User: A lone tryptophan sits on a strand in the largely hydrophobic site of my target, a DUF7000 family protein from Erysipelothrix piscisicarius.

Target: MKLSINQRILRYQESINKNDIPSTYKFLIDTMSVIQRNFKLDSFTAKSVLNGYLDYTYFYFDDGFLRSKGLKLGLILNHQEMKFELWLMGRTKLIQKKILGCL

Starting minibinder: GSVRVRSSSYSGSFYIEDDYQNGTKSDAKRAIREVRRAARQHPQFAEIAANAPLFAALESIVDLIAENTDMDVSIRIRFARSFDDDDDDAFRRR

Predicted complex (target, then binder):
Amino acid sequence: MKLSINQRILRYQESINKNDIPSTYKFLIDTMSVIQRNFKLDSFTAKSVLNGYLDYTYFYFDDGFLRSKGLKLGLILNHQEMKFELWLMGRTKLIQKKILGCL
Amino acid sequence: GSVRVRSSSYSGSFYIEDDYQNGTKSDAKRAIREVRRAARQHPQFAEIAANAPLFAALESIVDLIAENTDMDVSIRIRFARSFDDDDDDAFRRR
Repeated sequence: MKLSINQRILRYQESINKNDIPSTYKFLIDTMSVIQRNFKLDSFTAKSVLNGYLDYTYFYFDDGFLRSKGLKLGLILNHQEMKFELWLMGRTKLIQKKILGCL
Repeated sequence: GSVRVRSSSYSGSFYIEDDYQNGTKSDAKRAIREVRRAARQHPQFAEIAANAPLFAALESIVDLIAENTDMDVSIRIRFARSFDDDDDDAFRRR
């Protein structure tokens, strides 16, 4: 049975108030900030940590080689699966499709 | 913390997804080397696969994670993400 939006909002409110969700969420974001601050690869530059809506906390990094190819790497904490993910991505949709389009 | 790494490459794609519960840093680094090996088998990734500093950086990220958290987490490695949005924040922003 599907809940109304108002019923889902009540469930959301209850979950936040009954558990350590806000403090745990902050800990997850802070952990990514610590990793980013301790990022010290000579030729690589790490961007600031970005955060989504209870789903992902991430930062991009690249070097001269990756930039010359229109590529970047991402370290992502996936909150829903509780996994760190390493992604190689294109900087634009065209570059991303070019990588996949060579299939 | 535990790191989970899985190699699962197929023709023309480098989606390497590893979920190691209780994996070691060595397991995660081995999966990165497996990703590199798989990338060498595809002409569009051969130049990327030849870039040793890139893969050394990926292994260093494994060290950074292990050194900076006690979290029980797994790691997933994915080359060539299949995403509809492609700007600088395609993962998160429009």

How are replacements in the binder judged?

Expert: Each round is compared with the running best, initially the starting design. All structures and effects come from a computational model's assessment of the interface, not from measurement.

User: What about Gln44 to Lys, Arg78 to Gln and Arg92 to Lys?

Expert: On the target, Gln44 grazes Ile99 and Cys102, Arg78 lies against Trp87, and Arg92 meets Tyr58. This round is predicted to weaken binding. Gln78 keeps its predecessor's contacts, but Lys92 disengages and binder Ala80 loses a backbone hydrogen bond, which may loosen the pairing between binder and target strands.

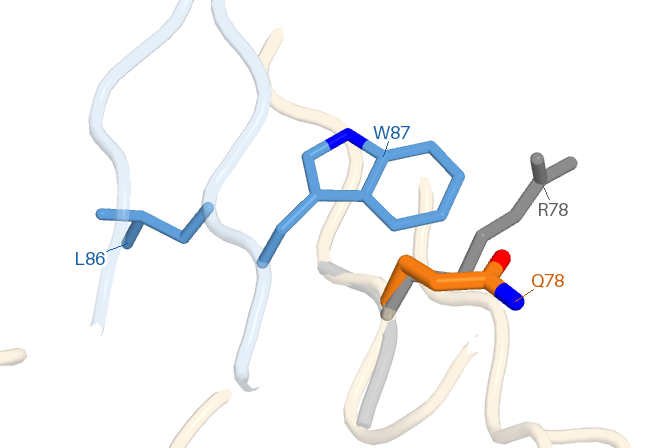
Arg78 to Gln near target Leu86 and Trp87, with the old side chain gray, the new one orange and target residues blue. Throughout, dashed lines are the polar contacts of just the one model drawn; a bond that most other predictions lack is treated as absent in the text.

User: And Ala57 to Ser, Asn68 to Ala and Arg78 to Gly?

Expert: Ala57 touches target Phe44, Asn68 meets Val34 and Asn38, and Arg78 covers Trp87. Predicted binding is about unchanged. Gly78 leaves the tryptophan but keeps the backbone bonds to target Leu86 and Leu88, suggesting that the backbone matters more here.

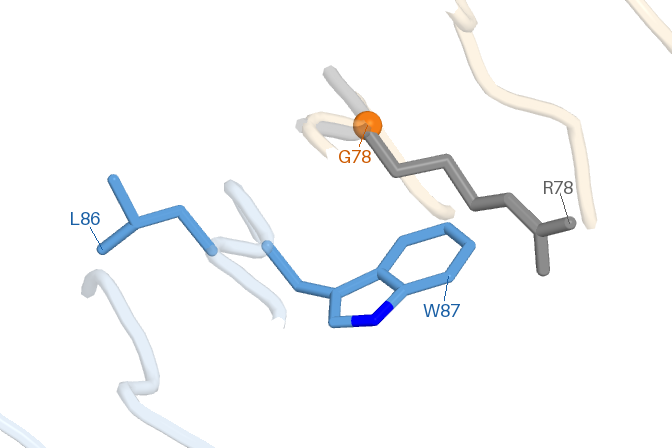
Arg78 to Gly near target Leu86 and Trp87.

User: What happens with Leu54 to Asn, Arg78 to Phe and Arg92 to Tyr?

Expert: Leu54 nestles against target Leu66 and Leu73, while the arginines meet Trp87 and Tyr58. The combination is predicted to destabilize the complex. Tyr92 finds new hydrogen bonds, but polar Asn54 abandons both leucines, probably the greater cost.

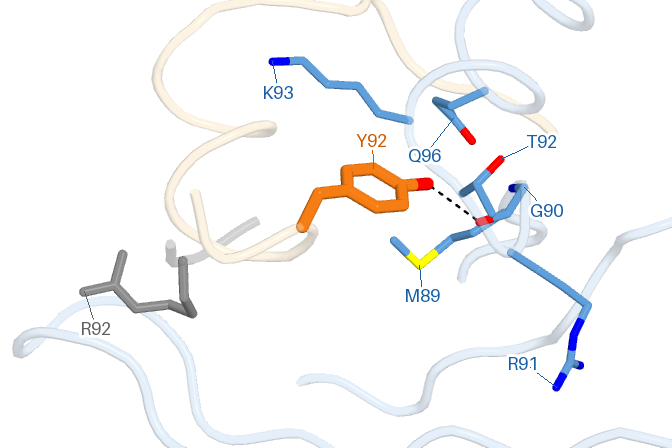
Arg92 to Tyr near target Gly90, Thr92, Lys93 and Gln96, with the old binder overlaid on the new pose.

User: How about Asp19 to Tyr, Asn68 to Tyr and Ile75 to Phe?

Expert: Asp19 forms a salt bridge with target Lys83, Asn68 bonds to Asn38, and Ile75 brushes Phe84. Predicted binding stays level. Tyr68 keeps the hydrogen bond, and Phe75 sits closer against Phe84, perhaps offsetting the lost bridge.

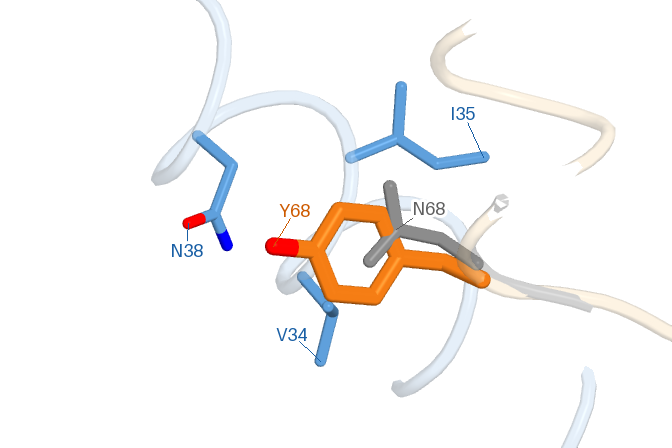
Asn68 to Tyr near target Val34, Ile35 and Asn38.

User: And Phe45 to Ala, Glu47 to Tyr and Arg76 to Pro?

Expert: Phe45 has no stable partner, and Glu47 pairs with target Lys69. Arg76 bridges to target Glu81 and Glu85 while its backbone bonds to Phe84 and Leu86. This variant is predicted to bind far more weakly. All those bridges and bonds vanish. Proline lacks an amide hydrogen, so it probably disrupts strand pairing.

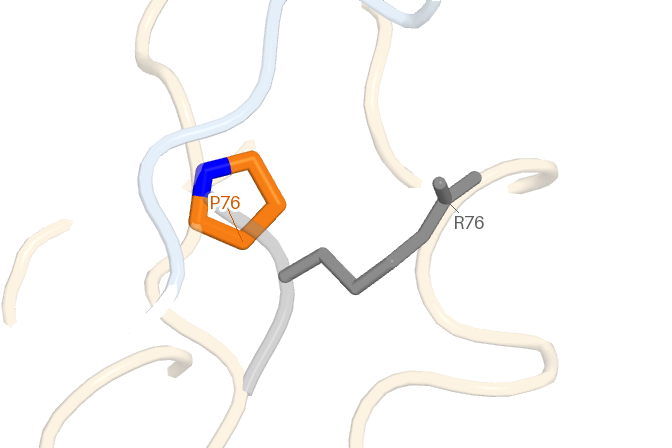
Arg76 to Pro, with the old binder overlaid on the new pose.

User: What of Ile48 to Val, Leu58 to Val and Arg92 to Lys?

Expert: On the target, Ile48 touches Phe65, Leu71 and Leu88, Leu58 touches Leu73 and Leu86, and Arg92 meets Tyr58. The complex is predicted to be about as stable. The valines reach less far but retain Phe65 and Leu73 respectively, so staying hydrophobic may suffice.

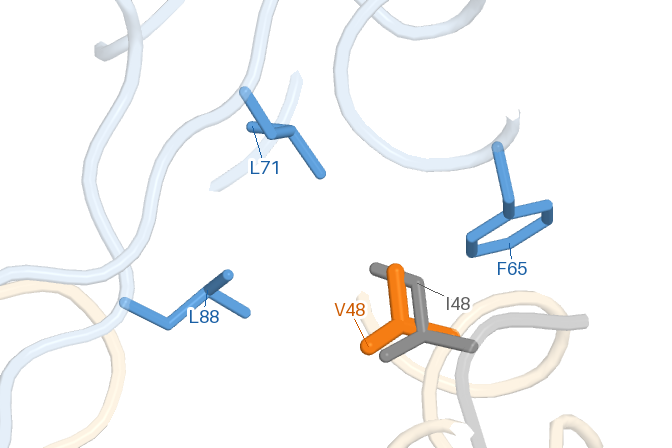
Ile48 to Val near target Phe65, Leu71 and Leu88.

User: And Ile61 to Trp, Arg76 to Ser and Arg78 to Phe?

Expert: Ile61 sits among target Phe39, Phe61, Leu75 and Leu86, and both arginines line the paired strand. The round is predicted to impair binding. Ser76 keeps the backbone bonds without the salt bridges, Trp61 loses Leu86, and the binder shifts. Lost charge and added bulk may both contribute.

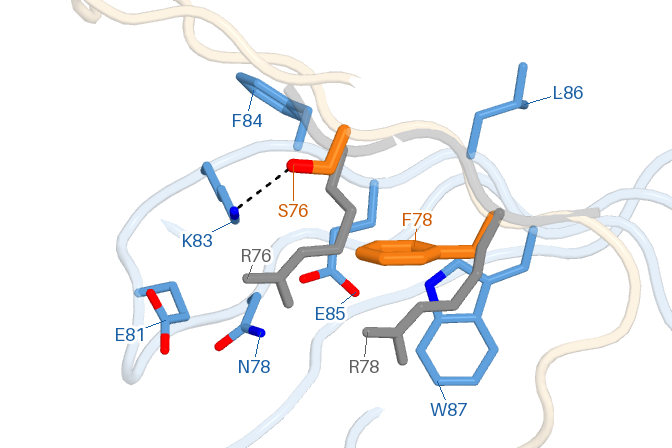
Arg76 to Ser and Arg78 to Phe near target Glu81, Lys83, Glu85 and Trp87.

User: What about Asn68 to Lys, Ala80 to Glu and Phe83 to Asp?

Expert: Asn68 meets target Val34 and Asn38, Ala80 bonds to Leu88 and touches Leu100, and Phe83 has no lasting contact. These replacements are predicted to strengthen binding and give the new running best. The binder moves, bringing its Thr69 against target Thr31. Lys68 lies along Val34 and Asn38, Glu80 keeps the backbone bond, and Asp83 stays free. The contacts don't clearly explain the gain.

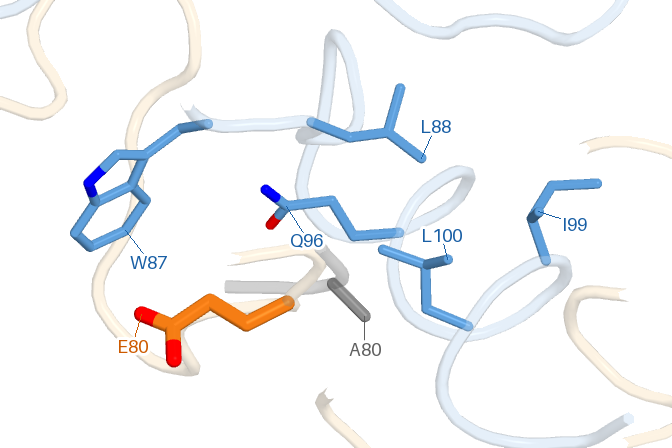
Ala80 to Glu near target Leu88, Gln96 and Leu100.

User: From there, what do Pro53 to Arg, Leu58 to Met and Val73 to Leu do?

Expert: Pro53 skims target Phe44 and Asp63, Leu58 meets target Leu73 and Leu86, and Val73 now lacks a partner. The design is predicted to bind more tightly, so all three carry forward. Arg53 hydrogen-bonds to target Ser43, Met58 retains both leucines, and binder Leu73 grazes Phe84. As the pose adjusts, binder Phe91 loses its contacts and Glu80 pairs with target Lys93. The added polar links may explain the gain.

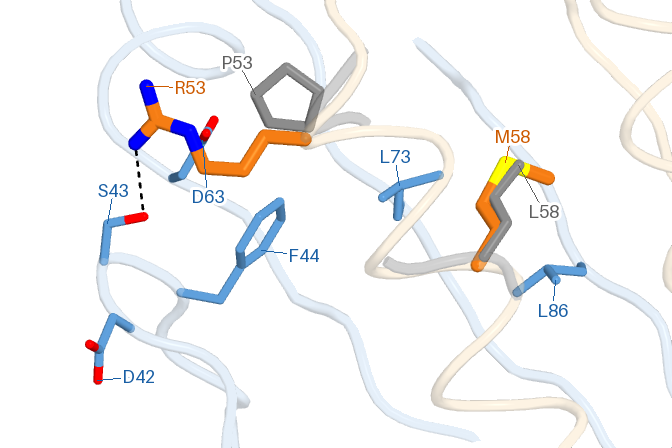
Pro53 to Arg and Leu58 to Met near target Ser43, Phe44, Leu73 and Leu86.

User: And Glu47 to Gln, Ala57 to Lys and Arg76 to His?

Expert: Glu47 pairs with target Lys69, Ala57 touches Phe39 and Phe44, and Arg76 bridges the two glutamates. This is predicted to weaken binding. Gln47 still hydrogen-bonds and Lys57 keeps both phenylalanines, but salt bridges disappear at binder positions 47, 76 and 80, a plausible cause.

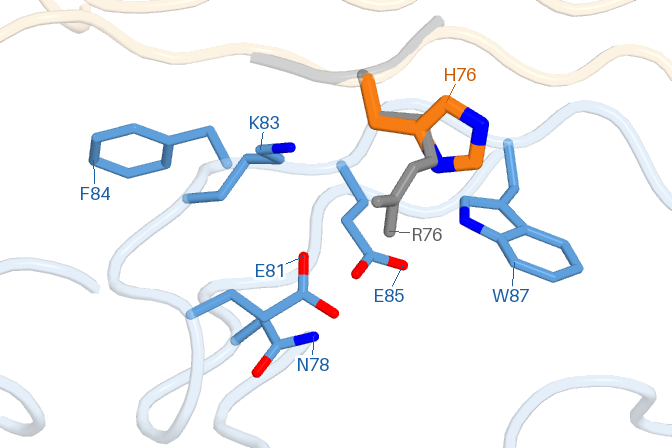
Arg76 to His near target Glu81, Lys83 and Glu85.

User: How do Ser74 to Gly, Ala90 to Pro and Phe91 to Pro fare?

Expert: Ser74 touches target Lys83 and bonds to the backbone of Phe84, while the others have no settled contacts. The replacements are predicted to destabilize the complex. Gly74 keeps only the backbone bond, and binder Glu80 loses its bridge. A more flexible strand may also contribute.

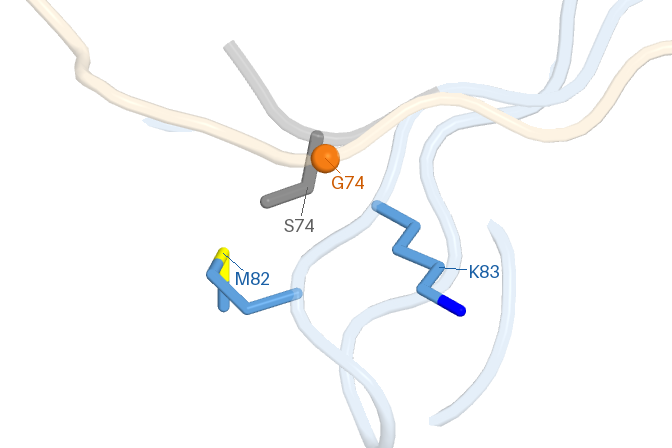
Ser74 to Gly near target Met82 and Lys83.

User: What about Met58 to Trp, Leu64 to Ser and Met71 to Gln?

Expert: On the target, Met58 meets Leu73 and Leu86, Leu64 covers Ile35, Asn38 and Phe39, and Met71 contacts Phe27, Leu28 and Phe84. The round is predicted to impair binding greatly. Trp58 reaches further, to Trp87 and Leu88, but the binder shifts and Ser64 and Gln71 largely let go. Crowding and lost hydrophobic packing are likely reasons.

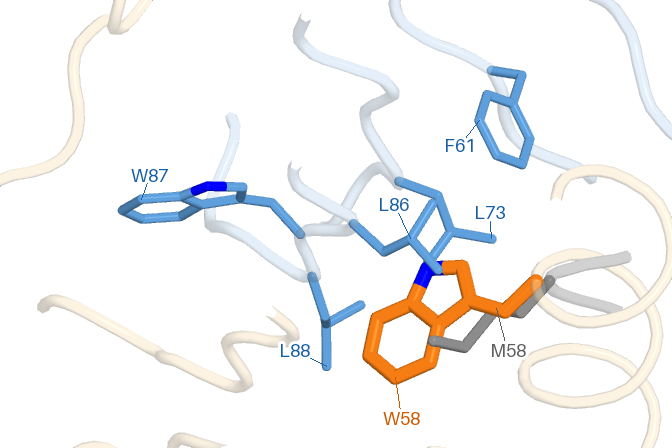
Met58 to Trp near target Leu73, Leu86, Trp87 and Leu88.

User: And Leu64 to Phe, Ile75 to Lys and Asp85 to Asn?

Expert: Leu64 rests on target Ile35, Asn38 and Phe39, Ile75 meets Phe84, and Asp85 brushes Gly90. The variant is predicted to bind much more weakly. No reliable arrangement emerges, so its contacts are unknown. A bulky ring or a buried charge could be responsible.

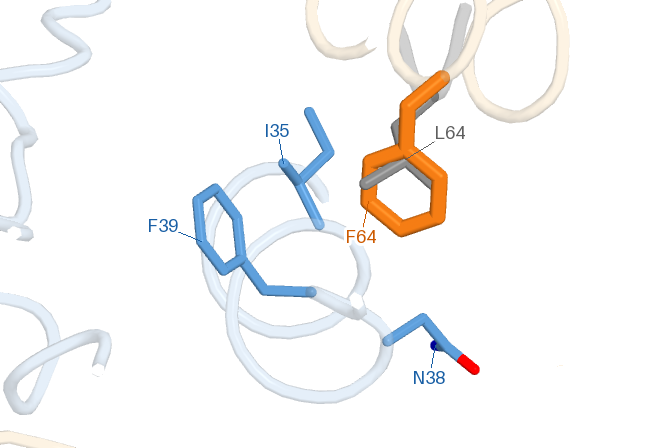
Leu64 to Phe near target Ile35, Asn38 and Phe39.

User: What if Leu64 to Phe comes with Arg53 to Lys and Arg78 to Trp?

Expert: Leu64 covers that same patch, Arg53 bonds to target Ser43, and Arg78 lies against Trp87. This is predicted to weaken binding sharply. Lys53 and Trp78 preserve those contacts, but Phe64 keeps only Asn38 in a displaced pose. Both rounds with Phe64 suggest a poor fit, though neither isolates it.

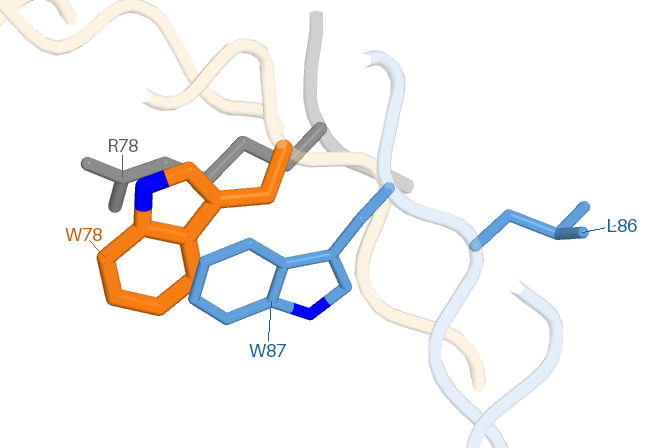
Arg78 to Trp near target Leu86 and Trp87.

User: How about Ile48 to Lys, Leu54 to Arg and Ile65 to Tyr?

Expert: On the target, Ile48 touches Phe65 and Leu71, Leu54 touches Leu66 and Leu73, and Ile65 meets Phe84. The set is predicted to destabilize the complex severely. The binder cannot be placed with confidence, plausibly because two charges now face a hydrophobic surface.

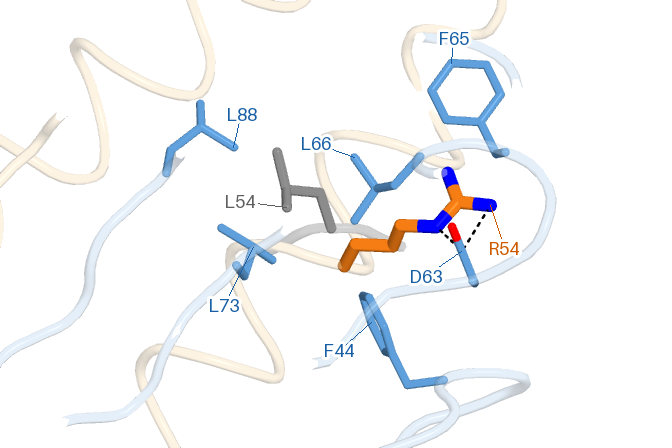
Leu54 to Arg near target Phe65, Leu66 and Leu73.

User: And Lys68 to Arg, Arg76 to Pro and Glu80 to Asp?

Expert: Lys68 meets target Val34 and Asn38, Arg76 holds the strand and glutamates, and Glu80 bonds to Leu88 and Lys93. The round is predicted to impair binding greatly. Arg68 adds a hydrogen bond to Asn38, but the binder shifts, and Pro76 and Asp80 lose the salt bridges and the backbone bonds to Phe84 and Leu88. Broken strand pairing is again the likely reason.

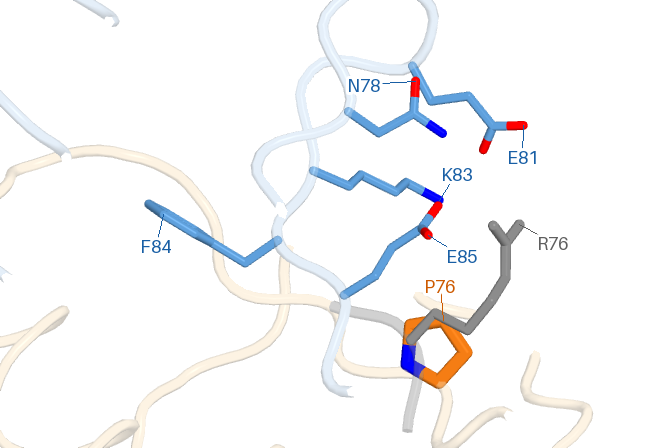
Arg76 to Pro near target Glu81, Phe84 and Glu85.

User: Which design is best overall, and what does this target want?

Expert: The design from round nine, carrying Arg53, Met58, Lys68, Leu73, Glu80 and Asp83, is predicted to bind far more tightly than the start, and its modelled interface is confident.

Final design: GSVRVRSSSYSGSFYIEDDYQNGTKSDAKRAIREVRRAARQHPQFAEIAANARLFAAMESIVDLIAEKTDMDLSIRIRFERSDDDDDDDAFRRR

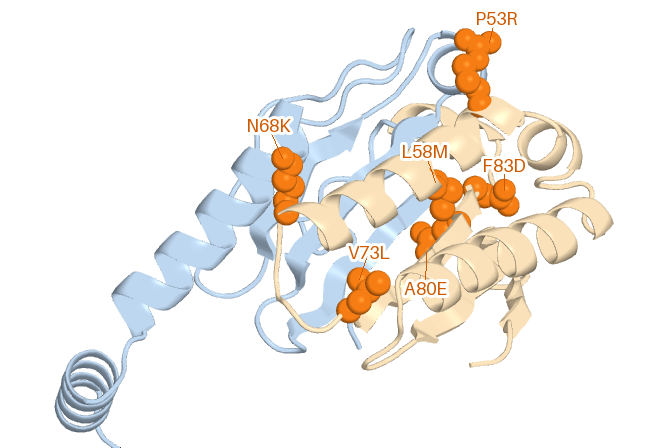
The final complex, with the target pale blue, the binder pale orange and side chains that differ from the start as orange spheres.

The predictions favor an unbroken binder strand from position 74 to 80, paired with target Phe84, Leu86 and Leu88. Arg76 suits the target's glutamates, whereas the side chain facing Trp87 appears dispensable. They also favor medium-sized hydrophobic side chains at binder positions 48, 54, 58, 61, 64, 65, 71 and 75, bordered by Glu47, Arg53, Lys68 and Glu80.

Because the replacements come in groups, individual roles remain inferences. The patterns to avoid in the binder appear to be proline in the paired strand, lost salt bridges, polar or charged residues on the hydrophobic face, and large rings at 58, 61 or 64.